Side-chain changes in an antibody Fv directed at the toxin RelE

The surface covered by the binder consisted of a long loop, the strands beside it and residues near both ends of the target chain. The target was the addiction module toxin RelE from Bacteria candidate phyla, and the binder was an antibody Fv. All structures and binding effects described here were computed, and none was measured.

Target sequence: MNLSYKPQVIKQLKKLPLSEKKKVIRKLELLANDPLTGKQLKGELAGFRSLRVWPYRIIYEISKDEITVYSIAHRQGVYK

Starting design: VH: EVQLQQSGAELVKPGASVKLSCTASGFSIENRAIHWVKQRPEQGLEWIGRIGLALDSLRYDPKFQGKATITADTSSNSAYLQVSSLTSEDTAVYYCARFISEDDPASYWGQGTSVTVSS VL: DIQMTQTTSSLSASLGDRVTISCRASQDIDDALNWYQQKPDGTVKLLIYYASNLQSGVPSRFSGSGSGTDYSLTISNLEQEDVATYFCQQAKSKILTFGGGTKLEIK

Predicted structure:
């Protein structure tokens, strides 16, 4: 399944140390092959999914034949 | 203390537009989504949509697409709801709210803004 | 679109009673169900989140139960301050929906 990225995600990836970026990129490749692997979110973020790649999480959405990645952020800093 | 303070009551004519405000204190709207909810007289609650700046997400119930426009202004820490092409069906109390999230189960509602559409 | 149904639109009970308000979803919402109280003055607050969790500051006489498509709010030892309209709300899908509400009065 194809991945697309919100512009902020590109910025977030560029800020990551190389070792962390490699972990995240590998997780994104796995996500493309198994779109339902992330936890389904409830409440304010209903309709989104969260996939962990410690200490970060990937927030994404599935629509038609596309996965849209909305955020890749340090777990402690998300929504602070 | 978290609060959502809404603008005052509106009496407007059919065909006009109205823009309602919701000002947050105790948190930044950059970090949490603001939802809008409509309640017609003697009726239930209807979710209109939300604006989430953290995820760059804006969503509407399809029923309100084209009728409602939700915006935000970080410098005033405020969200706005514009309702266009007003008819009697738009006479309602409009609430803004912060709903629960995975990390924070607290929810906060504004006091509501009454909009009366009258010829 | 997930439809939320509260079959009972109004309910009359006595002080001290135990009342149960029902809510049904048109499909499985996996406990993504909240209960709100709207006082007569229009004030809205969250009582129960994710089907059964009591919000901080809400009296323990309120409780939530259910799963799948069928959910309930129970109020024990009914008090005058409980006069309100109670709404369920699903937070499973992208489009949030409320039940029609159940108005509670004290006779």
């Amino acid at each position: 399944m194809n991945l697309s990225y919100k512009p902020q995600v590109i910025k977030q990836l560029k800020k990551l140390p190389l070792s962390e970026k490699k972990k995240v990129i590998r997780k994104l490749e796995l996500l493309a092959n198994d779109p339902l692997t992330g936890k389904q979110l409830k409440g304010e973020l209903a309709g989104f999914r969260s996939l962990r790649v410690w200490p970060y999480r990937i927030i994404y959405e599935i629509s038609k034949d596309e996965i849209t990645v909305y955020s890749i952020a340090h777990r402690q800093g998300v929504y602070k | 203390e978290v609060q959502l303070q809404q603008s005052g009551a509106e009496l407007v004519k059919p065909g006009a537009s109205v823009k309602l405000s919701c000002t947050a204190s105790g948190f930044s709207i950059e970090n949490r989504a603001i939802h809008w909810v409509k309640q017609r007289p003697e009726q239930g609650l209807e979710w209109i949509g939300r604006i989430g700046l953290a995820l760059d997400s804006l969503r509407y119930d399809p029923k309100f697409q084209g009728k409602a426009t939700i915006t935000a202004d970080t410098s005033s820490n405020s969200a706005y709801l514009q309702v266009s092409s007003l008819t009697s069906e738009d006479t309602a109390v409009y609430y803004c709210a912060r709903f629960i999230s995975e990390d924070d189960p607290a929810s906060y509602w504004g006091q509501g803004t009454s909009v009366t559409v009258s010829s | 679109d997930i439809q939320m149904t509260q079959t009972t639109s109004s309910l009359s009970a006595s002080l001290g009673d135990r009342v149960t308000i029902s809510c049904r979803a048109s499909q499985d919402i996996d406990d993504a169900l909240n209960w709100y109280q709207q006082k007569p003055d229009g004030t809205v607050k969250l009582l129960i989140y994710y089907a059964s969790n009591l919000q901080s500051g809400v009296p323990s006489r309120f409780s939530g139960s259910g799963s799948g498509t069928d959910y309930s709010l129970t109020i024990s030892n009914l008090e005058q301050e409980d006069v309100a309209t109670y709404f369920c709300q699903q937070a499973k899908s992208k489009i949030l929906t409320f039940g029609g509400g159940t108005k509670l009065e004290i006779k």

Residues are numbered sequentially along each chain, without an antibody numbering scheme. H: and L: mark the binder's heavy and light chains, and unprefixed residues belong to the target. Each mutation was made in the working design, the best found up to that point, and compared with it.

The first design carried H:A54->R in CDR-H2, where the alanine's backbone had hydrogen-bonded to Q8. Predicted affinity was about the same, and the mutation was not kept. Arginine preserved that bond, lay against V78 and hydrogen-bonded to the backbone of G77, V78 and K80, while H:D56 gained a backbone bond to K6. The cost of ordering a flexible side chain may have offset these gains.

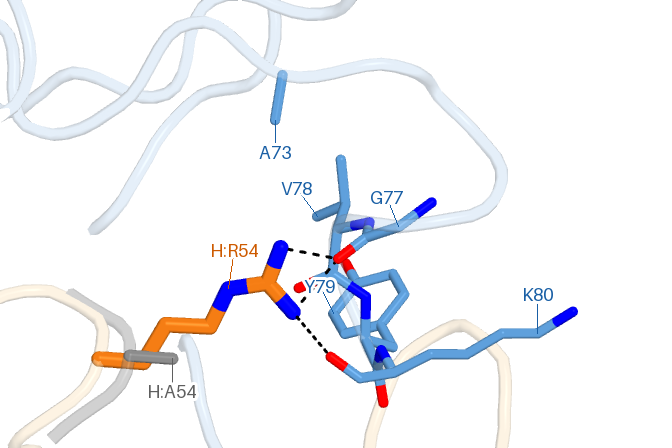
H:A54->R near G77, V78 and K80, with the old side chain in gray, the new one in orange and target residues in blue. These views use one predicted model apiece and draw its polar contacts as dashes; a bond that most other predictions lack is treated as absent in the text.

In CDR-H3, H:F99->A removed a ring that only grazed E44. The predicted effect was negative, and the complex could not be modelled with confidence. So slight a contact hardly explained the loss, but the ring may have supported the shape of its own loop.

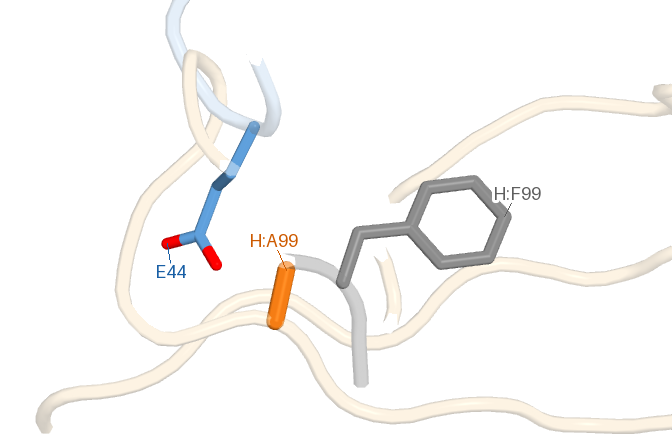
H:F99->A beside E44, overlaid on the earlier design's pose.

L:D31->F replaced a CDR-L1 aspartate that lay just within reach of K42. This design ranked worse. No reliable binding arrangement emerged, so the cause was uncertain, although a negative charge may have suited the lysine's neighborhood better than a bulky ring.

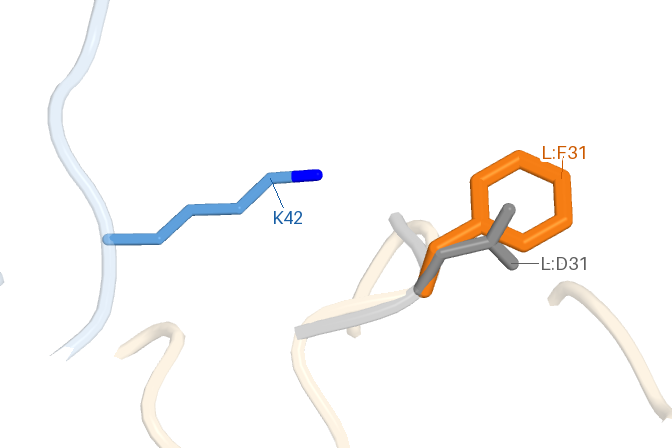
L:D31->F beside K42, overlaid on the earlier design's pose.

The CDR-L2 tyrosine changed by L:Y50->E had rested against K42. Predicted affinity held steady, and the tyrosine stayed. Glutamate made only marginal contact with the lysine, and attraction between their charges perhaps compensated for the lost packing.

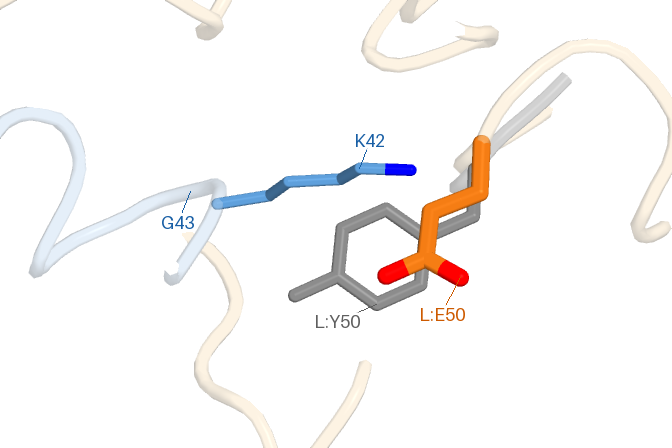
L:Y50->E with K42 and G43.

H:S57->R lengthened a CDR-H2 side chain that sat against Y70. The mutation was predicted to weaken binding, leaving the starting sequence as the working design. The variant's placement on the target was uncertain; possibly the arginine was too large for the space beside the ring.

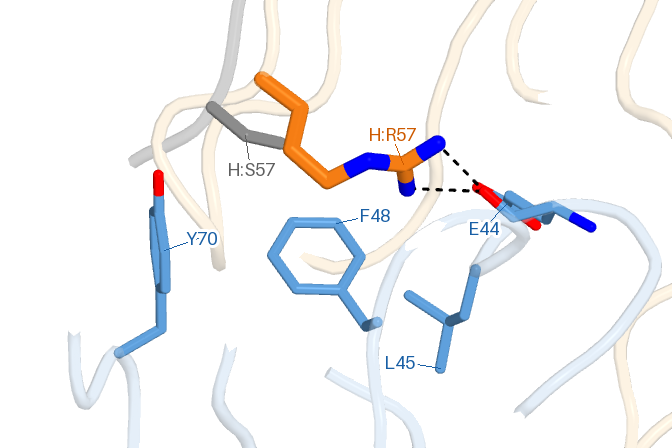
H:S57->R with L45, F48 and Y70.

In CDR-L3, L:K92->L replaced a lysine that brushed Q40, A46 and G47. Predicted affinity rose, and this became the working design. Leucine packed against Q40 and K42, and its backbone hydrogen-bonded to that of G47. Elsewhere, H:R32 settled against E44, L:D30 packed against K42 and H:D56 gained a backbone bond to K6, while H:E102 lost its packing with L41. A neutral side chain probably fitted against the hydrocarbon stem of K42 more readily than another positive charge.

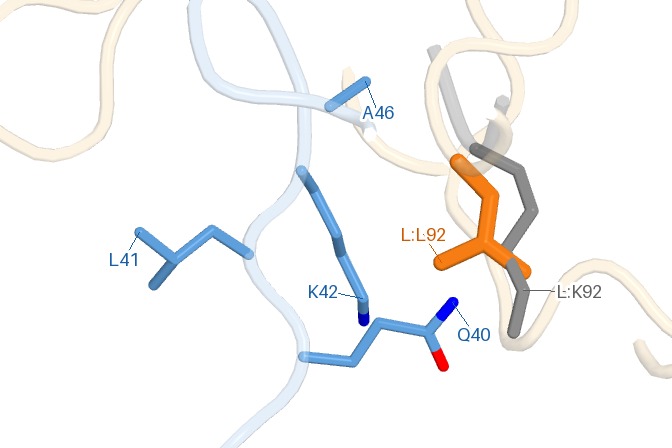
L:K92->L with Q40, L41, K42 and A46.

H:A54->P altered an alanine that had no persistent target contact in the new working design. The variant ranked worse. Proline touched K80, but the backbone bond from H:D56 to K6 disappeared, suggesting that the rigid ring had distorted CDR-H2.

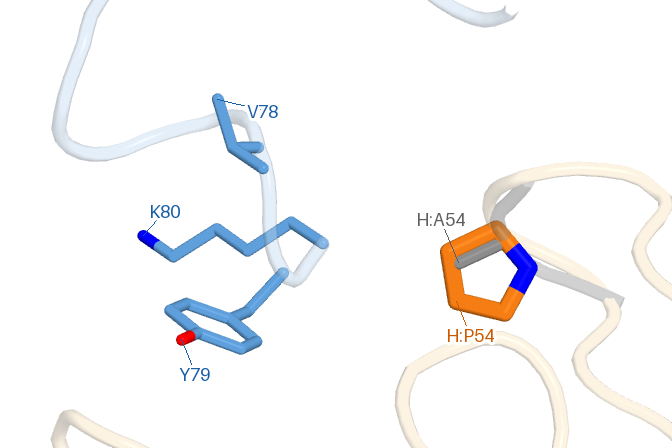
H:A54->P with V78, Y79 and K80.

H:I29->V shortened a CDR-H1 residue that made no lasting contact with the target. The predicted effect was neutral, and the mutation was set aside. Valine likewise stayed off the interface, which probably explained the tolerance, although H:L55 gained a backbone hydrogen bond to Q8.

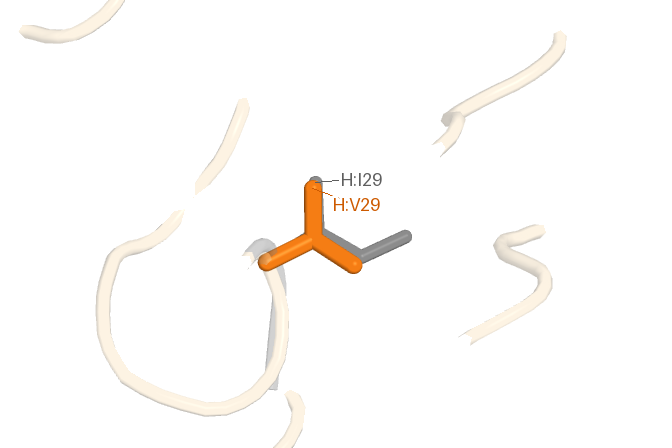
H:I29->V, with no target residue near enough to be drawn.

L:A91->I enlarged a CDR-L3 alanine that lay against G43 and shared a backbone hydrogen bond with it. The design ranked about the same and was not adopted. Isoleucine kept these contacts, and H:E102 regained packing with L41 and a bond to the K42 backbone, but L:L92 lost its bond to G47. The gains and the loss may have cancelled.

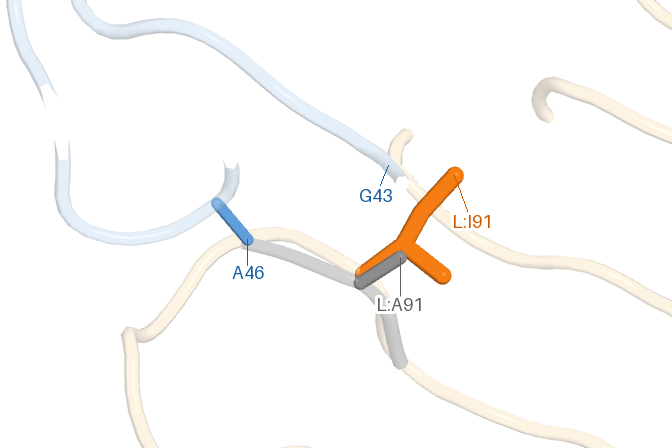
L:A91->I with G43 and A46.

L:A91->L replaced the same alanine at G43 with an isomer of isoleucine. The predicted effect was positive, and the mutation was carried forward. Leucine retained the G43 contacts without costing L:L92 its bond to G47, and H:L55 gained a backbone bond to Q8. The local contacts did not explain the improvement, but leucine, which branches farther from the backbone, may have filled the space with less strain than isoleucine.

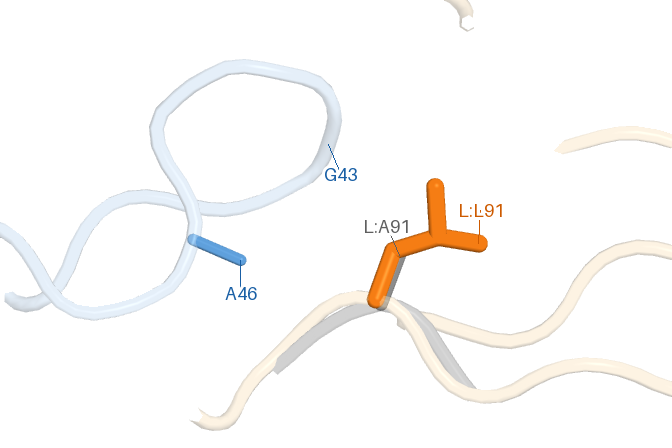
L:A91->L with G43 and A46.

H:R59->N removed a CDR-H2 arginine that formed a salt bridge with E61. Predicted affinity changed little, and arginine was retained. Asparagine only skimmed F48, but H:R50 acquired hydrogen bonds to the backbone of E44 and A46, and H:L55 exchanged contact with Y79 for L45. This rearrangement plausibly made up for the missing bridge.

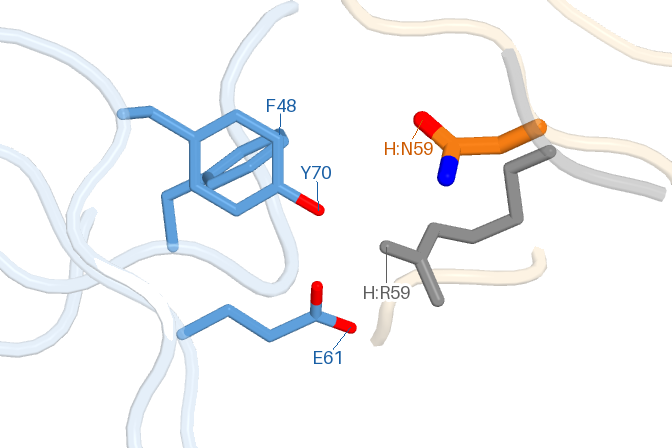
H:R59->N with F48, E61 and Y70.

H:A54->E put an acid in place of the alanine, which by then rested on Y79. The mutation was predicted neither to strengthen nor to weaken binding and was dropped. Glutamate made only glancing contact with Q8, G77 and V78. As with arginine, the position seemed to accommodate a long, flexible side chain without profiting from it.

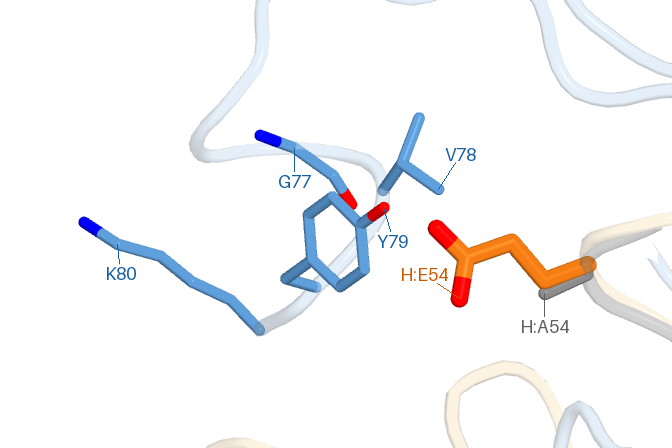
H:A54->E with G77, V78, Y79 and K80.

L:L91->D introduced a charge where leucine packed against G43 and bonded to its backbone. Predicted affinity fell. Aspartate kept those contacts and even added a hydrogen bond to the G43 backbone, while H:A54 and H:L55 lost their packing with Y79. The new bond probably failed to repay the cost of stripping water from a carboxylate.

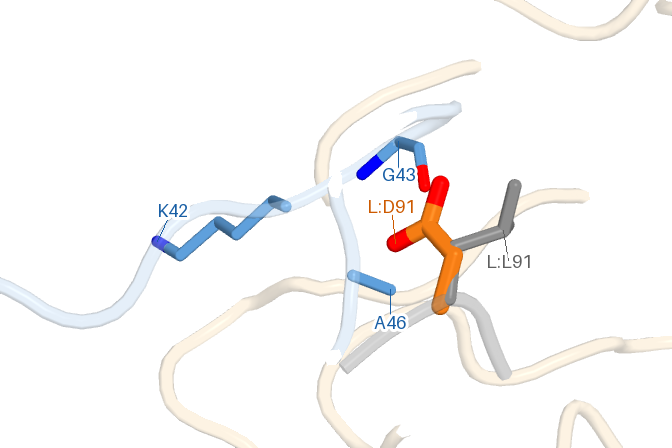
L:L91->D with K42, G43 and A46.

H:G52->F placed a ring on a CDR-H2 glycine that had no stable contact with the target. The mutation was predicted to strengthen binding and joined the working design. Phenylalanine packed against E44, L45 and Y79. Nearby, H:S57 regained contact with Y70, and H:R59 reached G47 and bonded to the A46 backbone. H:L55 lost contact with Y79 and H:E102 its salt bridge with K39, but the ring apparently outweighed these losses by filling a largely nonpolar gap.

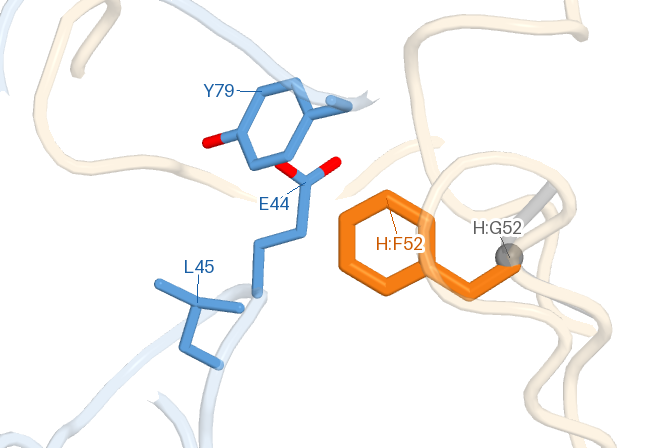
H:G52->F with E44, L45 and Y79.

L:Y50->V removed the tyrosine that lay along K42 and now also hydrogen-bonded to the G43 backbone. The variant ranked level with the working design, which was retained. Valine made no consistent target contact, so the tyrosine's interactions appeared to contribute little on balance.

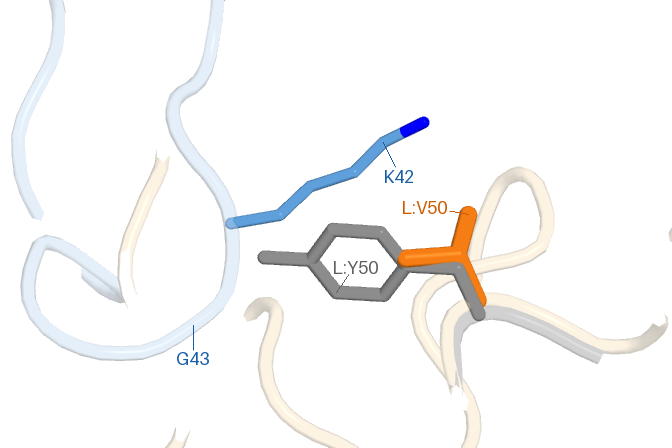
L:Y50->V with K42 and G43.

In CDR-H1, H:A33->L enlarged an alanine that touched E44 and hydrogen-bonded to it through its own backbone. Predicted affinity was far lower. Leucine still touched E44, but the bond was gone, H:R32 and H:F52 no longer packed against the glutamate, and H:R59 left G47. New contacts of H:D103 with Y79 and L:Y50 with G43 did not compensate. The added bulk most likely pushed E44 out of its niche.

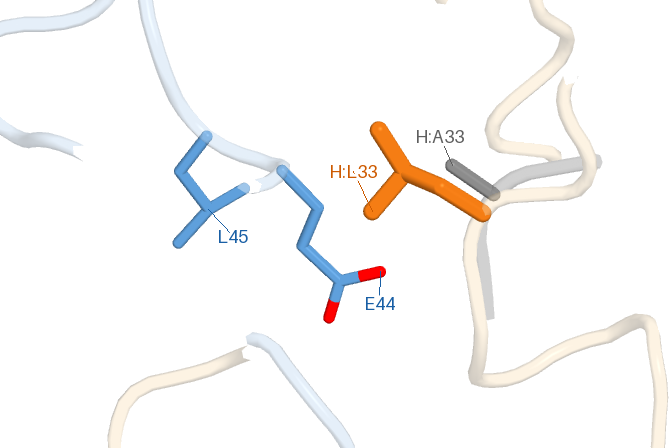
H:A33->L with E44 and L45.

H:E102->Y replaced a CDR-H3 glutamate that was then salt-bridged to the target's R57. Predicted affinity was essentially unchanged, and glutamate was kept. Tyrosine lay against Y79, while H:R32 lost its packing with E44 and L:Y50 its bond to G43. The aromatic contact may have roughly balanced what was given up.

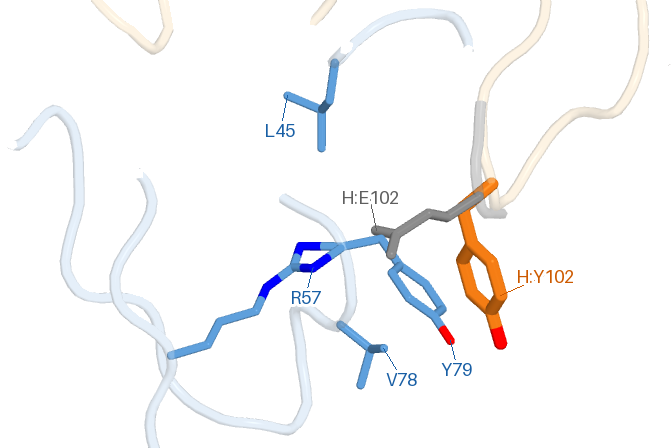
H:E102->Y with the target's L45, R57, V78 and Y79.

The best design overall combined L:K92->L, L:A91->L and H:G52->F. It ranked far better than the starting design, and its interface was predicted with confidence.

Final design: VH: EVQLQQSGAELVKPGASVKLSCTASGFSIENRAIHWVKQRPEQGLEWIGRIFLALDSLRYDPKFQGKATITADTSSNSAYLQVSSLTSEDTAVYYCARFISEDDPASYWGQGTSVTVSS VL: DIQMTQTTSSLSASLGDRVTISCRASQDIDDALNWYQQKPDGTVKLLIYYASNLQSGVPSRFSGSGSGTDYSLTISNLEQEDVATYFCQQLLSKILTFGGGTKLEIK

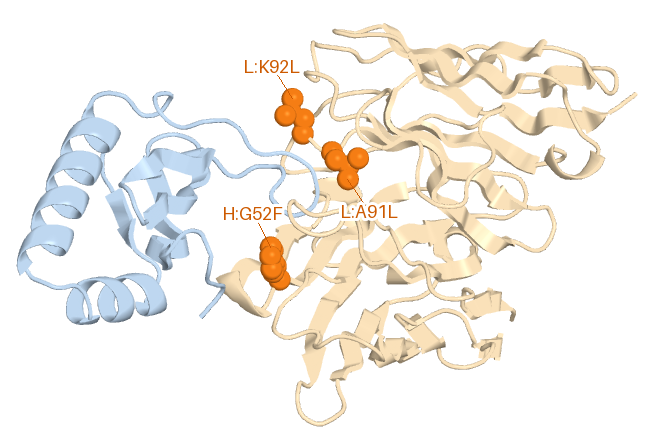
The final complex, with the target in pale blue, the binder in pale orange and the side chains that differ from the start as orange spheres.

Taken together, the predictions favored a binder that closely gripped the target loop from Q40 to F48. E44 was held by a salt bridge from H:R32, backbone bonds from H:A33 and H:I100, and packing from H:S101 and H:F52. This site suited a small side chain at H:33 and an aromatic ring at H:52 that also reached L45 and Y79. Leucine was preferred at L:91 and L:92, where nonpolar packing accompanied backbone bonds to G43 and G47. Complementary charges surrounded this center, including L:D30 at K42, H:D56 at K6 and L:K94 at E61, although these were not varied. H:R59, H:E102 and L:Y50 each tolerated replacement.

The predictions disfavored bulk at H:33 most strongly, and also a charge such as aspartate at L:91 and proline at H:54. They likewise favored keeping H:F99, L:D31 and the small H:S57, for less certain structural reasons. Extra hydrogen bonds did not by themselves raise predicted affinity; the gains came with nonpolar side chains that appeared to fit the available space while leaving the backbone bonds to the loop intact.